The target is a DUF559 domain-containing protein from unclassified Yimella; the sequence shown may be only one domain of it.

Target sequence: MDVVSWEEVESRGLGARDVRRLVATGEWTRLRRGWFATRAAADDEDAQVVEQIDRRHESPGETLTALQLRLAGVAYEPQFDVPDSGQWTPAGRGYRADVRVIGHNVLIEFDGKVTYENGDSVFQEKKREDHLRSLGWIVVRVVWSDLKIPGRVATLVREAVAQVTYKGPGYVRMRTL

Starting design, a 66-residue minibinder: GYTDEQLEEIAKALIADVMKYKPKKGLTKKKLKKLVKKAVKDLGKDFMEEILEFVEDELAKIFEEE

Folding the sequences together gives this model.
Amino acid sequence: MDVVSWEEVESRGLGARDVRRLVATGEWTRLRRGWFATRAAADDEDAQVVEQIDRRHESPGETLTALQLRLAGVAYEPQFDVPDSGQWTPAGRGYRADVRVIGHNVLIEFDGKVTYENGDSVFQEKKREDHLRSLGWIVVRVVWSDLKIPGRVATLVREAVAQVTYKGPGYVRMRTL
Amino acid sequence: GYTDEQLEEIAKALIADVMKYKPKKGLTKKKLKKLVKKAVKDLGKDFMEEILEFVEDELAKIFEEE
């Protein structure tokens, strides 16, 4: 039984290129966003997957967000480790976005909070988004109400991509202000 | 809103997501439905209930197939 997370991948000295090769050769199997089964795990997969997911507290909102992208034919990578973001995180591990739109500098973050419990939470979320934008990423925020509307996530993504293509990064900032 | 085919896909995805937390033994159709209901509570009553109808249909297939 061998189920590995991205944290374990890093501890083994492997990068995204190595993981892609191992999945392509069939030595690893992608279970879900950021989780892989090595060679023997197919027989034991139920028990190991549950405990590793709980650390993330991944929500059904992230699942529905990804589903809207899949239904619209938008290529994406779940649980994307943002390059060069280690300077703002403990131990230099960097930020991990819920979704990266493949082919574009667009990240998607599901925010399931109805209200923020305190000012520190709001402040930290704003700092995270500012840090991601400083690296050249556009951050699309998806909330529960977006998920009630078919195609809404895909529309938000297409608008974000069009904004960068047409106006460049500076114009995207003005749009969000 | 969503088509019946899209609601079916939503139901399948939510069931798969909830099953990541289960041990293989002891999980019943009724318990899975309750877990899905809890997981999507914030969608609002009407949409949640619409999804749960399709969840019930998908669970019936899973527990009735050989």

All structures and binding effects described here are computed predictions, not measurements.

### Design 1: p.Ala39Ser and p.Asp42Asn

p.Ala39Ser with p.Asp42Asn, compared with the starting design, is predicted to enhance affinity for the target. The pair is carried forward as the running best. Both positions lie on the binder's helix 2. Residue 39 rests against the target's Pro60 before and after, and residue 42 keeps its packing against the target's Trp144, although the pose shifts. Asparagine is close in size to aspartate but uncharged, which may suit the aromatic surface of Trp144 better. The two mutations come together, so neither earns the credit alone.

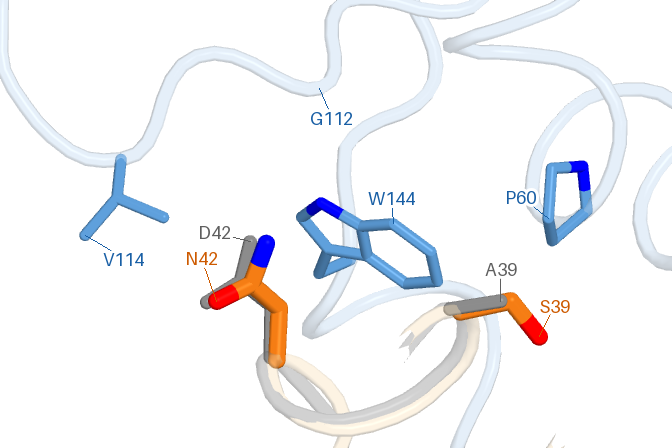
Close-up of p.Asp42Asn and p.Ala39Ser, with old side chains in gray, new ones in orange and the target's Pro60, Gly112, Val114 and Trp144 in blue. In every panel, a dashed line is a polar contact in that particular model; only those that persist from model to model count as bonds in the text.

### Design 2: p.Gln6Glu

p.Gln6Glu on the target: a probable improvement, according to the model. It becomes the running best. Residue 6 is on helix 1 and packs against the target's Leu71 both as glutamine and as glutamate, so its own contact does not explain the gain. Changes appear elsewhere: the binder's Tyr2 now packs against the target's Ile149, and its Asp17 and Tyr21 both reach the target's Ser59. These added contacts may contribute.

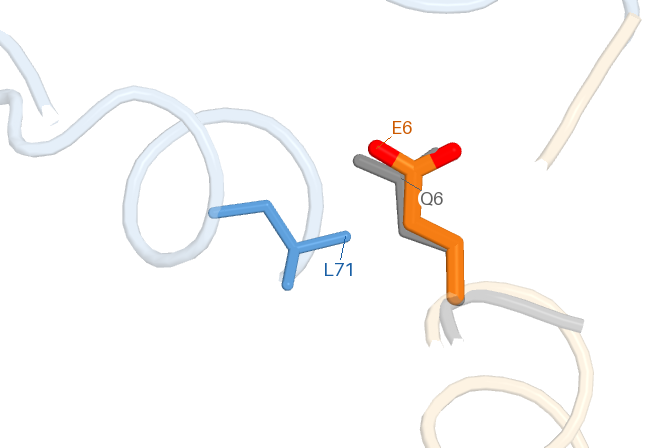
Close-up of p.Gln6Glu beside the target's Leu71.

### Design 3: p.Lys22Thr

The predicted effect of p.Lys22Thr on target engagement is comparable to the running best, which stays unchanged. Lys22 sits in the loop after helix 1, where its positive charge lies close to the target's Arg56, an unfavorable pairing. Threonine removes that charge but makes no steady contact of its own, while the binder's Asp17 gains packing against the target's Thr63. The repulsion relieved is probably weak, as might be expected at the edge of an interface.

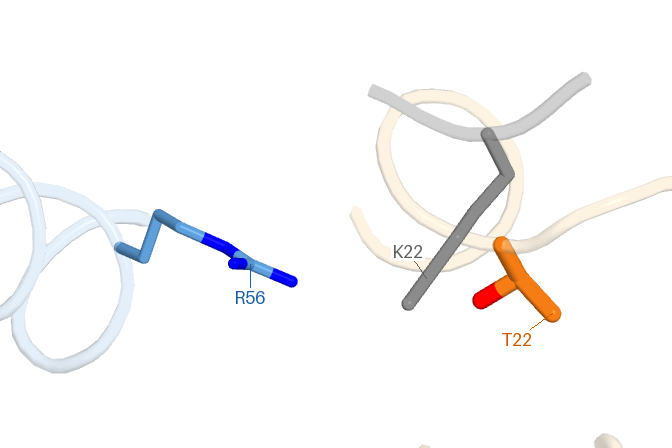
Close-up of p.Lys22Thr near the target's Arg56.

### Design 4: p.Leu43Trp

p.Leu43Trp, compared with the running best, is predicted to reduce affinity for the target by a large margin. It is not carried forward. On helix 2, Leu43 packs against the target's Trp144 and Lys148. Tryptophan covers more, adding the target's Leu64 and Leu147, and its side chain hydrogen-bonds to the backbone of Trp144. Elsewhere, however, the binder's Tyr2 loses Ile149, Lys38 loses a salt bridge with the target's Glu7, and Phe47 loses Lys148. The likely reason is bulk: the larger ring gains local contacts at the expense of the surrounding fit.

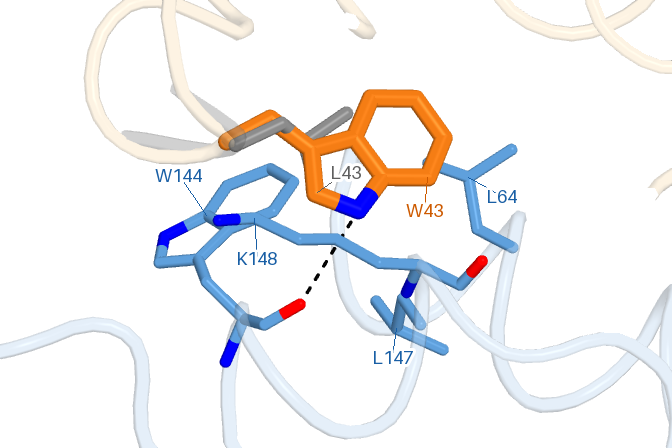
Close-up of p.Leu43Trp with the target's Leu64, Trp144, Leu147 and Lys148.

### Design 5: p.Asp17Glu, p.Asn42Glu and p.Phe47Tyr

p.Asp17Glu, p.Asn42Glu and p.Phe47Tyr on the target: a probable impairment, as modelled. The running best stands. Glu17, on helix 1, keeps the hydrogen bonds to the target's Ser59 and Thr63, and Glu42 still packs against Trp144. On helix 3, Phe47 packs against Lys148, whereas Tyr47 makes only slight contact with Lys148 and Pro150. The pose shifts, bringing the binder's Leu43 against Leu64 and Leu147 but costing Tyr2 its contact with Ile149 and Tyr21 its contact with Ser59. Restoring a negative charge beside Trp144 may be unhelpful, but the three mutations cannot be separated.

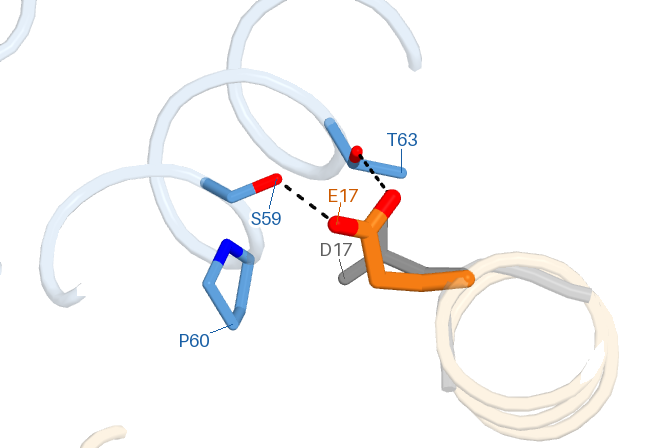
Close-up of p.Asp17Glu with the target's Ser59, Pro60 and Thr63.

### Design 6: p.Leu43Phe

The predicted effect of p.Leu43Phe on target engagement is reduced relative to the running best, so the mutation is dropped. Phenylalanine keeps the leucine's contacts with the target's Trp144 and Lys148 and adds Leu64 and Leu147. The one loss listed elsewhere is the packing of the binder's Tyr2 against Ile149. More contact at position 43 does not bring better predicted binding here, and the ring may simply be too large for the site.

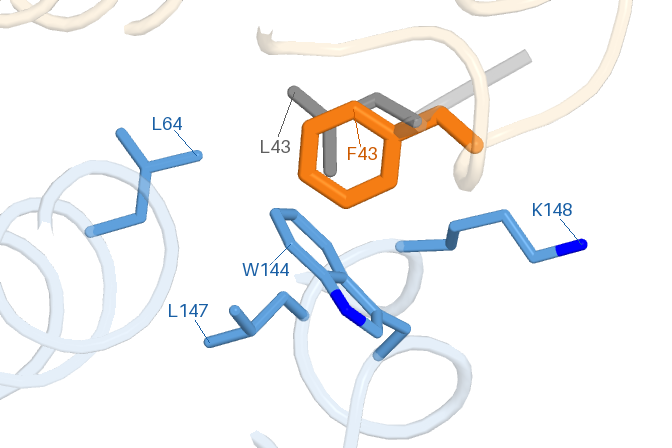
Close-up of p.Leu43Phe with the target's Leu64, Trp144, Leu147 and Lys148.

### Design 7: p.Ile10Met, p.Tyr21Asn and p.Phe47Leu

p.Ile10Met, p.Tyr21Asn and p.Phe47Leu, compared with the running best, are predicted to enhance affinity for the target. All three are carried forward. On helix 1, Met10 keeps the packing of Ile10 against the target's Leu64 and Leu67, while Asn21 gives up Tyr21's packing on Ser59 for a light touch on Glu7. Leu47 touches Leu147 and Lys148 only lightly, where Phe47 packed against Lys148. The binder's Lys22 moves from the like-charged Arg56 to a salt bridge with Glu7, replacing the one from Lys38, and Leu43 gains Leu147. That better charge pairing for Lys22 may help, but no single mutation can be credited.

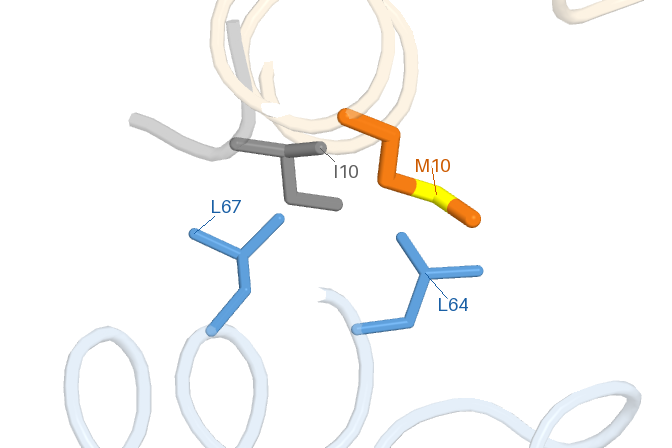
Close-up of p.Ile10Met with the target's Leu64 and Leu67.

### Design 8: p.Val40Ile

p.Val40Ile on the target: a probable wash, by prediction. The running best is kept. Val40, on helix 2, only grazes the target's Leu64; isoleucine grazes Leu64 and Trp144. The salt bridge between the binder's Lys22 and the target's Glu7 disappears. One extra carbon on an already nonpolar side chain is a small change at a marginal contact, which probably accounts for the flat result.

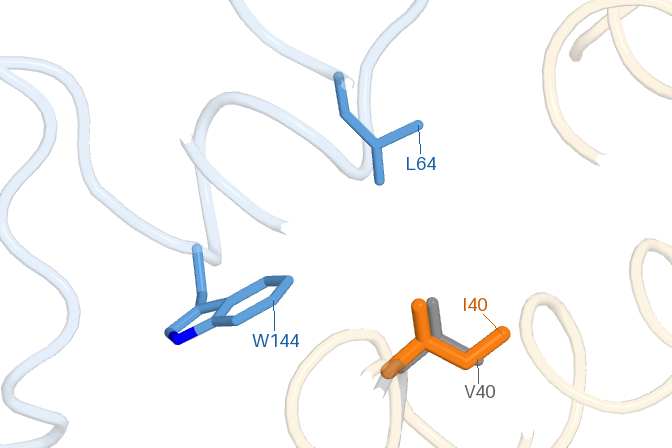
Close-up of p.Val40Ile with the target's Leu64 and Trp144.

### Design 9: p.Leu43Phe

The predicted effect of p.Leu43Phe on target engagement, now tested in the newer background, is greatly reduced relative to the running best. It is not kept. Leu43 here packs against the target's Trp144 and Leu147. The phenylalanine version yields no reliable bound structure, so its contacts cannot be read. The result again fits a site that tolerates leucine better than a bulkier ring.

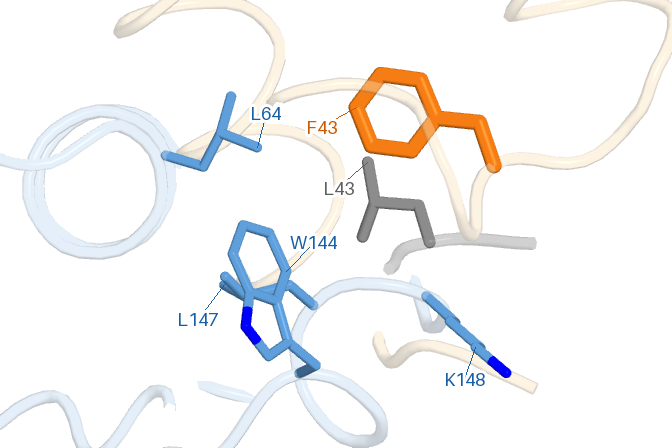
Close-up of p.Leu43Phe, laid onto the earlier design's pose, with the target's Leu64, Trp144, Leu147 and Lys148.

### Design 10: p.Asn21Ser

p.Asn21Ser, compared with the running best, is predicted to preserve affinity for the target. The running best does not change. Asn21 lightly touches the target's Glu7, while Ser21 lightly touches His57, and the salt bridge from the binder's Lys22 to Glu7 is lost. Both side chains are small, polar and uncharged, so a similar result is plausible.

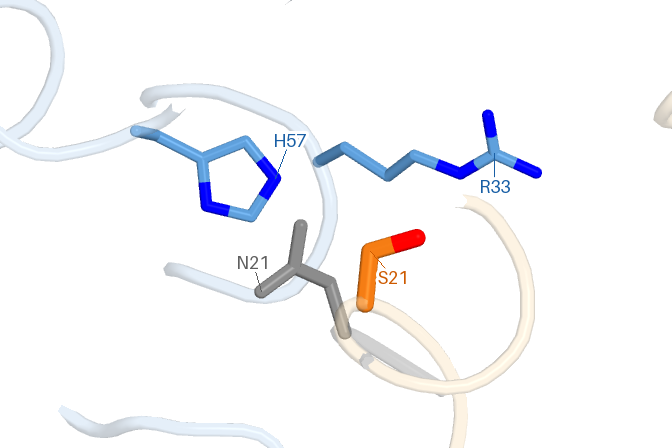
Close-up of p.Asn21Ser with the target's Arg33 and His57.

### Design 11: p.Asp17Thr

p.Asp17Thr on the target: a probable improvement, as computed. It becomes the running best. Asp17 hydrogen-bonds to the target's Thr63, and threonine keeps that bond. The binder's Asn21 gains a hydrogen bond to the backbone of the target's Glu58, while Lys22 loses its salt bridge with Glu7. Threonine offers the polar contact without a negative charge, which may suit this stretch of the target, where Glu58 lies nearby.

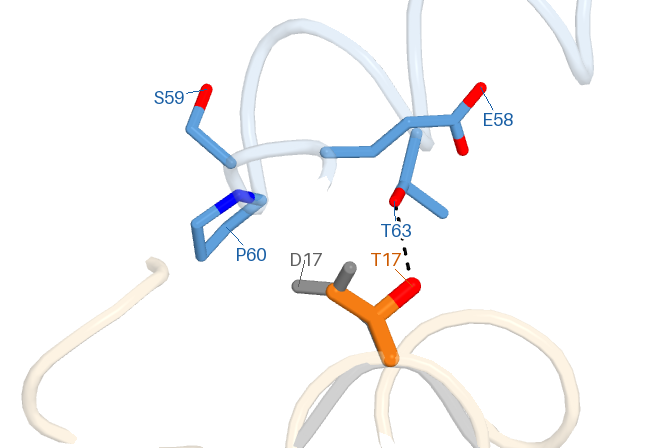
Close-up of p.Asp17Thr with the target's Glu58, Ser59, Pro60 and Thr63.

### Design 12: p.Glu9Tyr and p.Leu43Tyr

The predicted effect of p.Glu9Tyr with p.Leu43Tyr on target engagement is greatly reduced relative to the running best, and neither is kept. Glu9, on helix 1, packs against the target's Leu67 and forms a salt bridge with Arg70; Leu43 packs against Trp144 and Leu147. The double mutant gives no dependable pose. Tyrosine cannot replace glutamate's charge opposite Arg70, which may matter, but this pair does not separate the two positions.

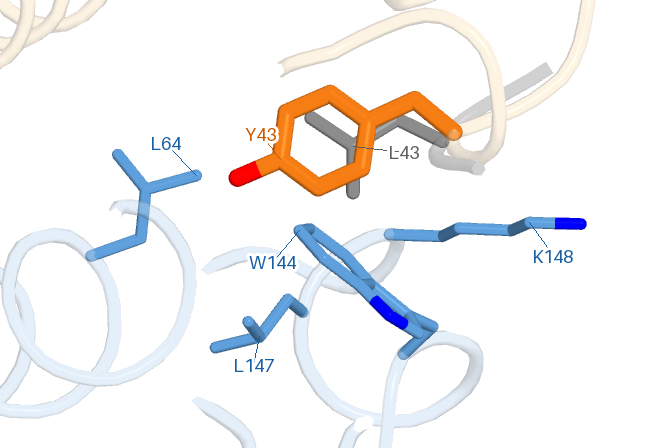
Close-up of p.Leu43Tyr, laid onto the earlier design's pose, with the target's Leu64, Trp144, Leu147 and Lys148.

### Design 13: p.Lys22Thr

p.Lys22Thr, compared with the running best, is predicted to preserve affinity for the target. The running best remains in place. In this background neither Lys22 nor Thr22 holds a steady target contact. The binder's Thr17 gains packing against Ser59 and Leu47 against Lys148, while Asn21 loses a hydrogen bond to His57. With no contact at stake at position 22, little change is unsurprising.

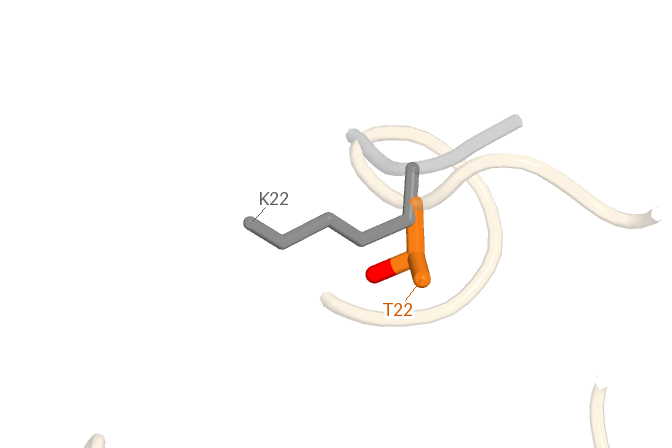
Close-up of p.Lys22Thr, with no target residue near enough to be drawn.

### Design 14: p.Gly1Gln

p.Gly1Gln on the target: a probable wash, in the model's estimate. It is not carried forward. At the binder's flexible start, both glycine and glutamine make only slight contact with the target's Pro150. The pose shifts: Tyr2 gains Ile149 and Met19 gains Val3, while Asn21 loses its hydrogen bond to the backbone of Glu58. These gains and losses may roughly cancel.

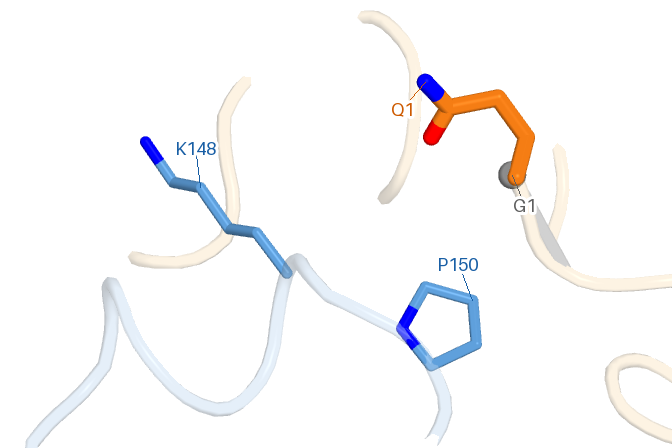
Close-up of p.Gly1Gln with the target's Lys148 and Pro150.

### Design 15: p.Leu43Tyr

The predicted effect of p.Leu43Tyr alone on target engagement is greatly reduced relative to the running best, which is retained. Tyrosine packs against the target's Leu64, Trp144, Leu147 and Lys148, compared with only Trp144 and Leu147 for leucine. The pose shifts, and the binder's Leu47 gains Lys148. The contacts alone would not predict so large a loss; the ring's size is the likeliest cause.

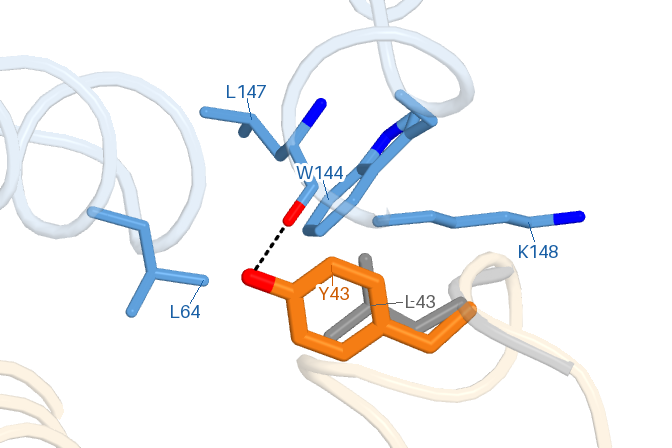
Close-up of p.Leu43Tyr with the target's Leu64, Trp144, Leu147 and Lys148.

### Design 16: p.Leu14Gln and p.Gly44Asn

p.Leu14Gln with p.Gly44Asn, compared with the running best, is predicted to reduce affinity for the target by a large margin. Neither is kept. Leu14, on helix 1, packs against the target's Pro60 and Leu64, while Gly44, in the loop after helix 2, barely meets Lys148. The double mutant has no trustworthy pose. Placing a polar glutamine against nonpolar Pro60 and Leu64 is a plausible cause, though p.Gly44Asn cannot be excluded.

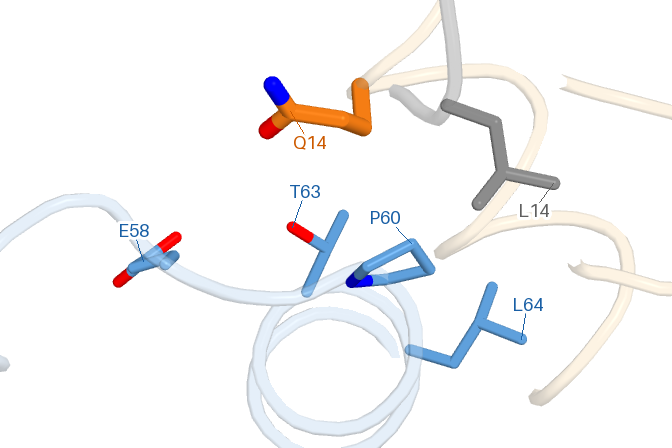
Close-up of p.Leu14Gln, laid onto the earlier design's pose, with the target's Glu58, Pro60, Thr63 and Leu64.

### Design 17: p.Lys20Arg

p.Lys20Arg on the target: a probable wash, by prediction. The running best is unchanged. On helix 1, Lys20 lightly touches the target's His57 and Glu58; after a shift in pose, Arg20 lightly touches Arg55 instead. The mutation keeps the positive charge and swaps one marginal contact for another, consistent with the flat result.

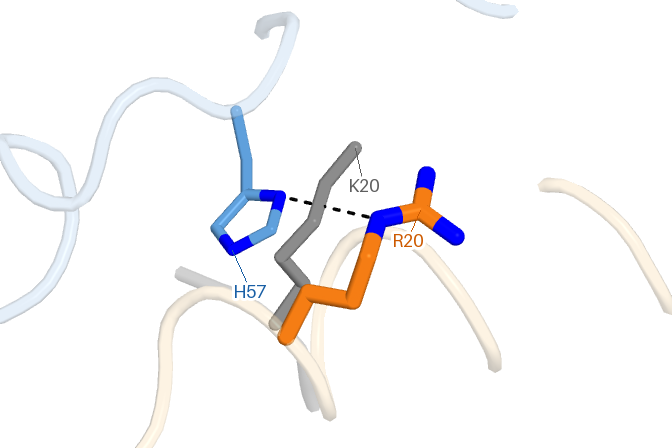
Close-up of p.Lys20Arg with the target's His57.

### Overall best

The best design overall is design 11, predicted to bind far better than the starting design. It combines p.Gln6Glu, p.Ile10Met, p.Asp17Thr, p.Tyr21Asn, p.Ala39Ser, p.Asp42Asn and p.Phe47Leu.

Final sequence: GYTDEELEEMAKALIATVMKNKPKKGLTKKKLKKLVKKSVKNLGKDLMEEILEFVEDELAKIFEEE

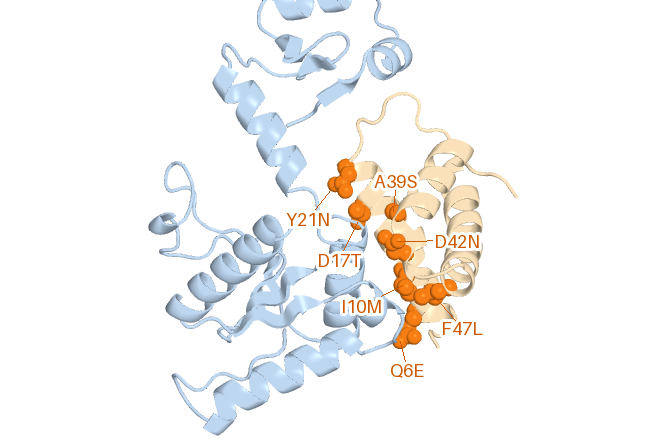
The whole final complex, with the target in pale blue, the binder in pale orange and the side chains that differ from the start as orange spheres.

### What this target wants from a binder

The predictions favor a nonpolar core built from helices 1 and 2. Position 43 gives the clearest lesson: keep leucine against the target's Trp144 and Leu147, and avoid phenylalanine, tyrosine and tryptophan, all of which fare worse despite touching more of the target. Leucine at 14, against Pro60 and Leu64, also looks important, though its replacement was tried only alongside another mutation. Position 10 needs a nonpolar side chain facing Leu64 and Leu67; methionine serves in the final design.

Around this core, small polar side chains do well. Threonine at 17 improves on aspartate while keeping the hydrogen bond to Thr63. Asparagine at 21 can bond to His57 and the backbone of Glu58, and serine is about as good in an earlier background. Serine at 39 and asparagine at 42 arrive together, so their separate worth is unknown; glutamate at 42 appears only in a losing combination.

Glutamate at 6 is favored on its own evidence. Glutamate at 9 pairs with Arg70 and is sensible to keep, though its value is not isolated. Tyr2 hydrogen-bonds to Gln68 and the backbone of Leu147, but is never varied. Positions 1, 20, 22 and 40 tolerate the changes tried, so they offer freedom rather than obvious gains.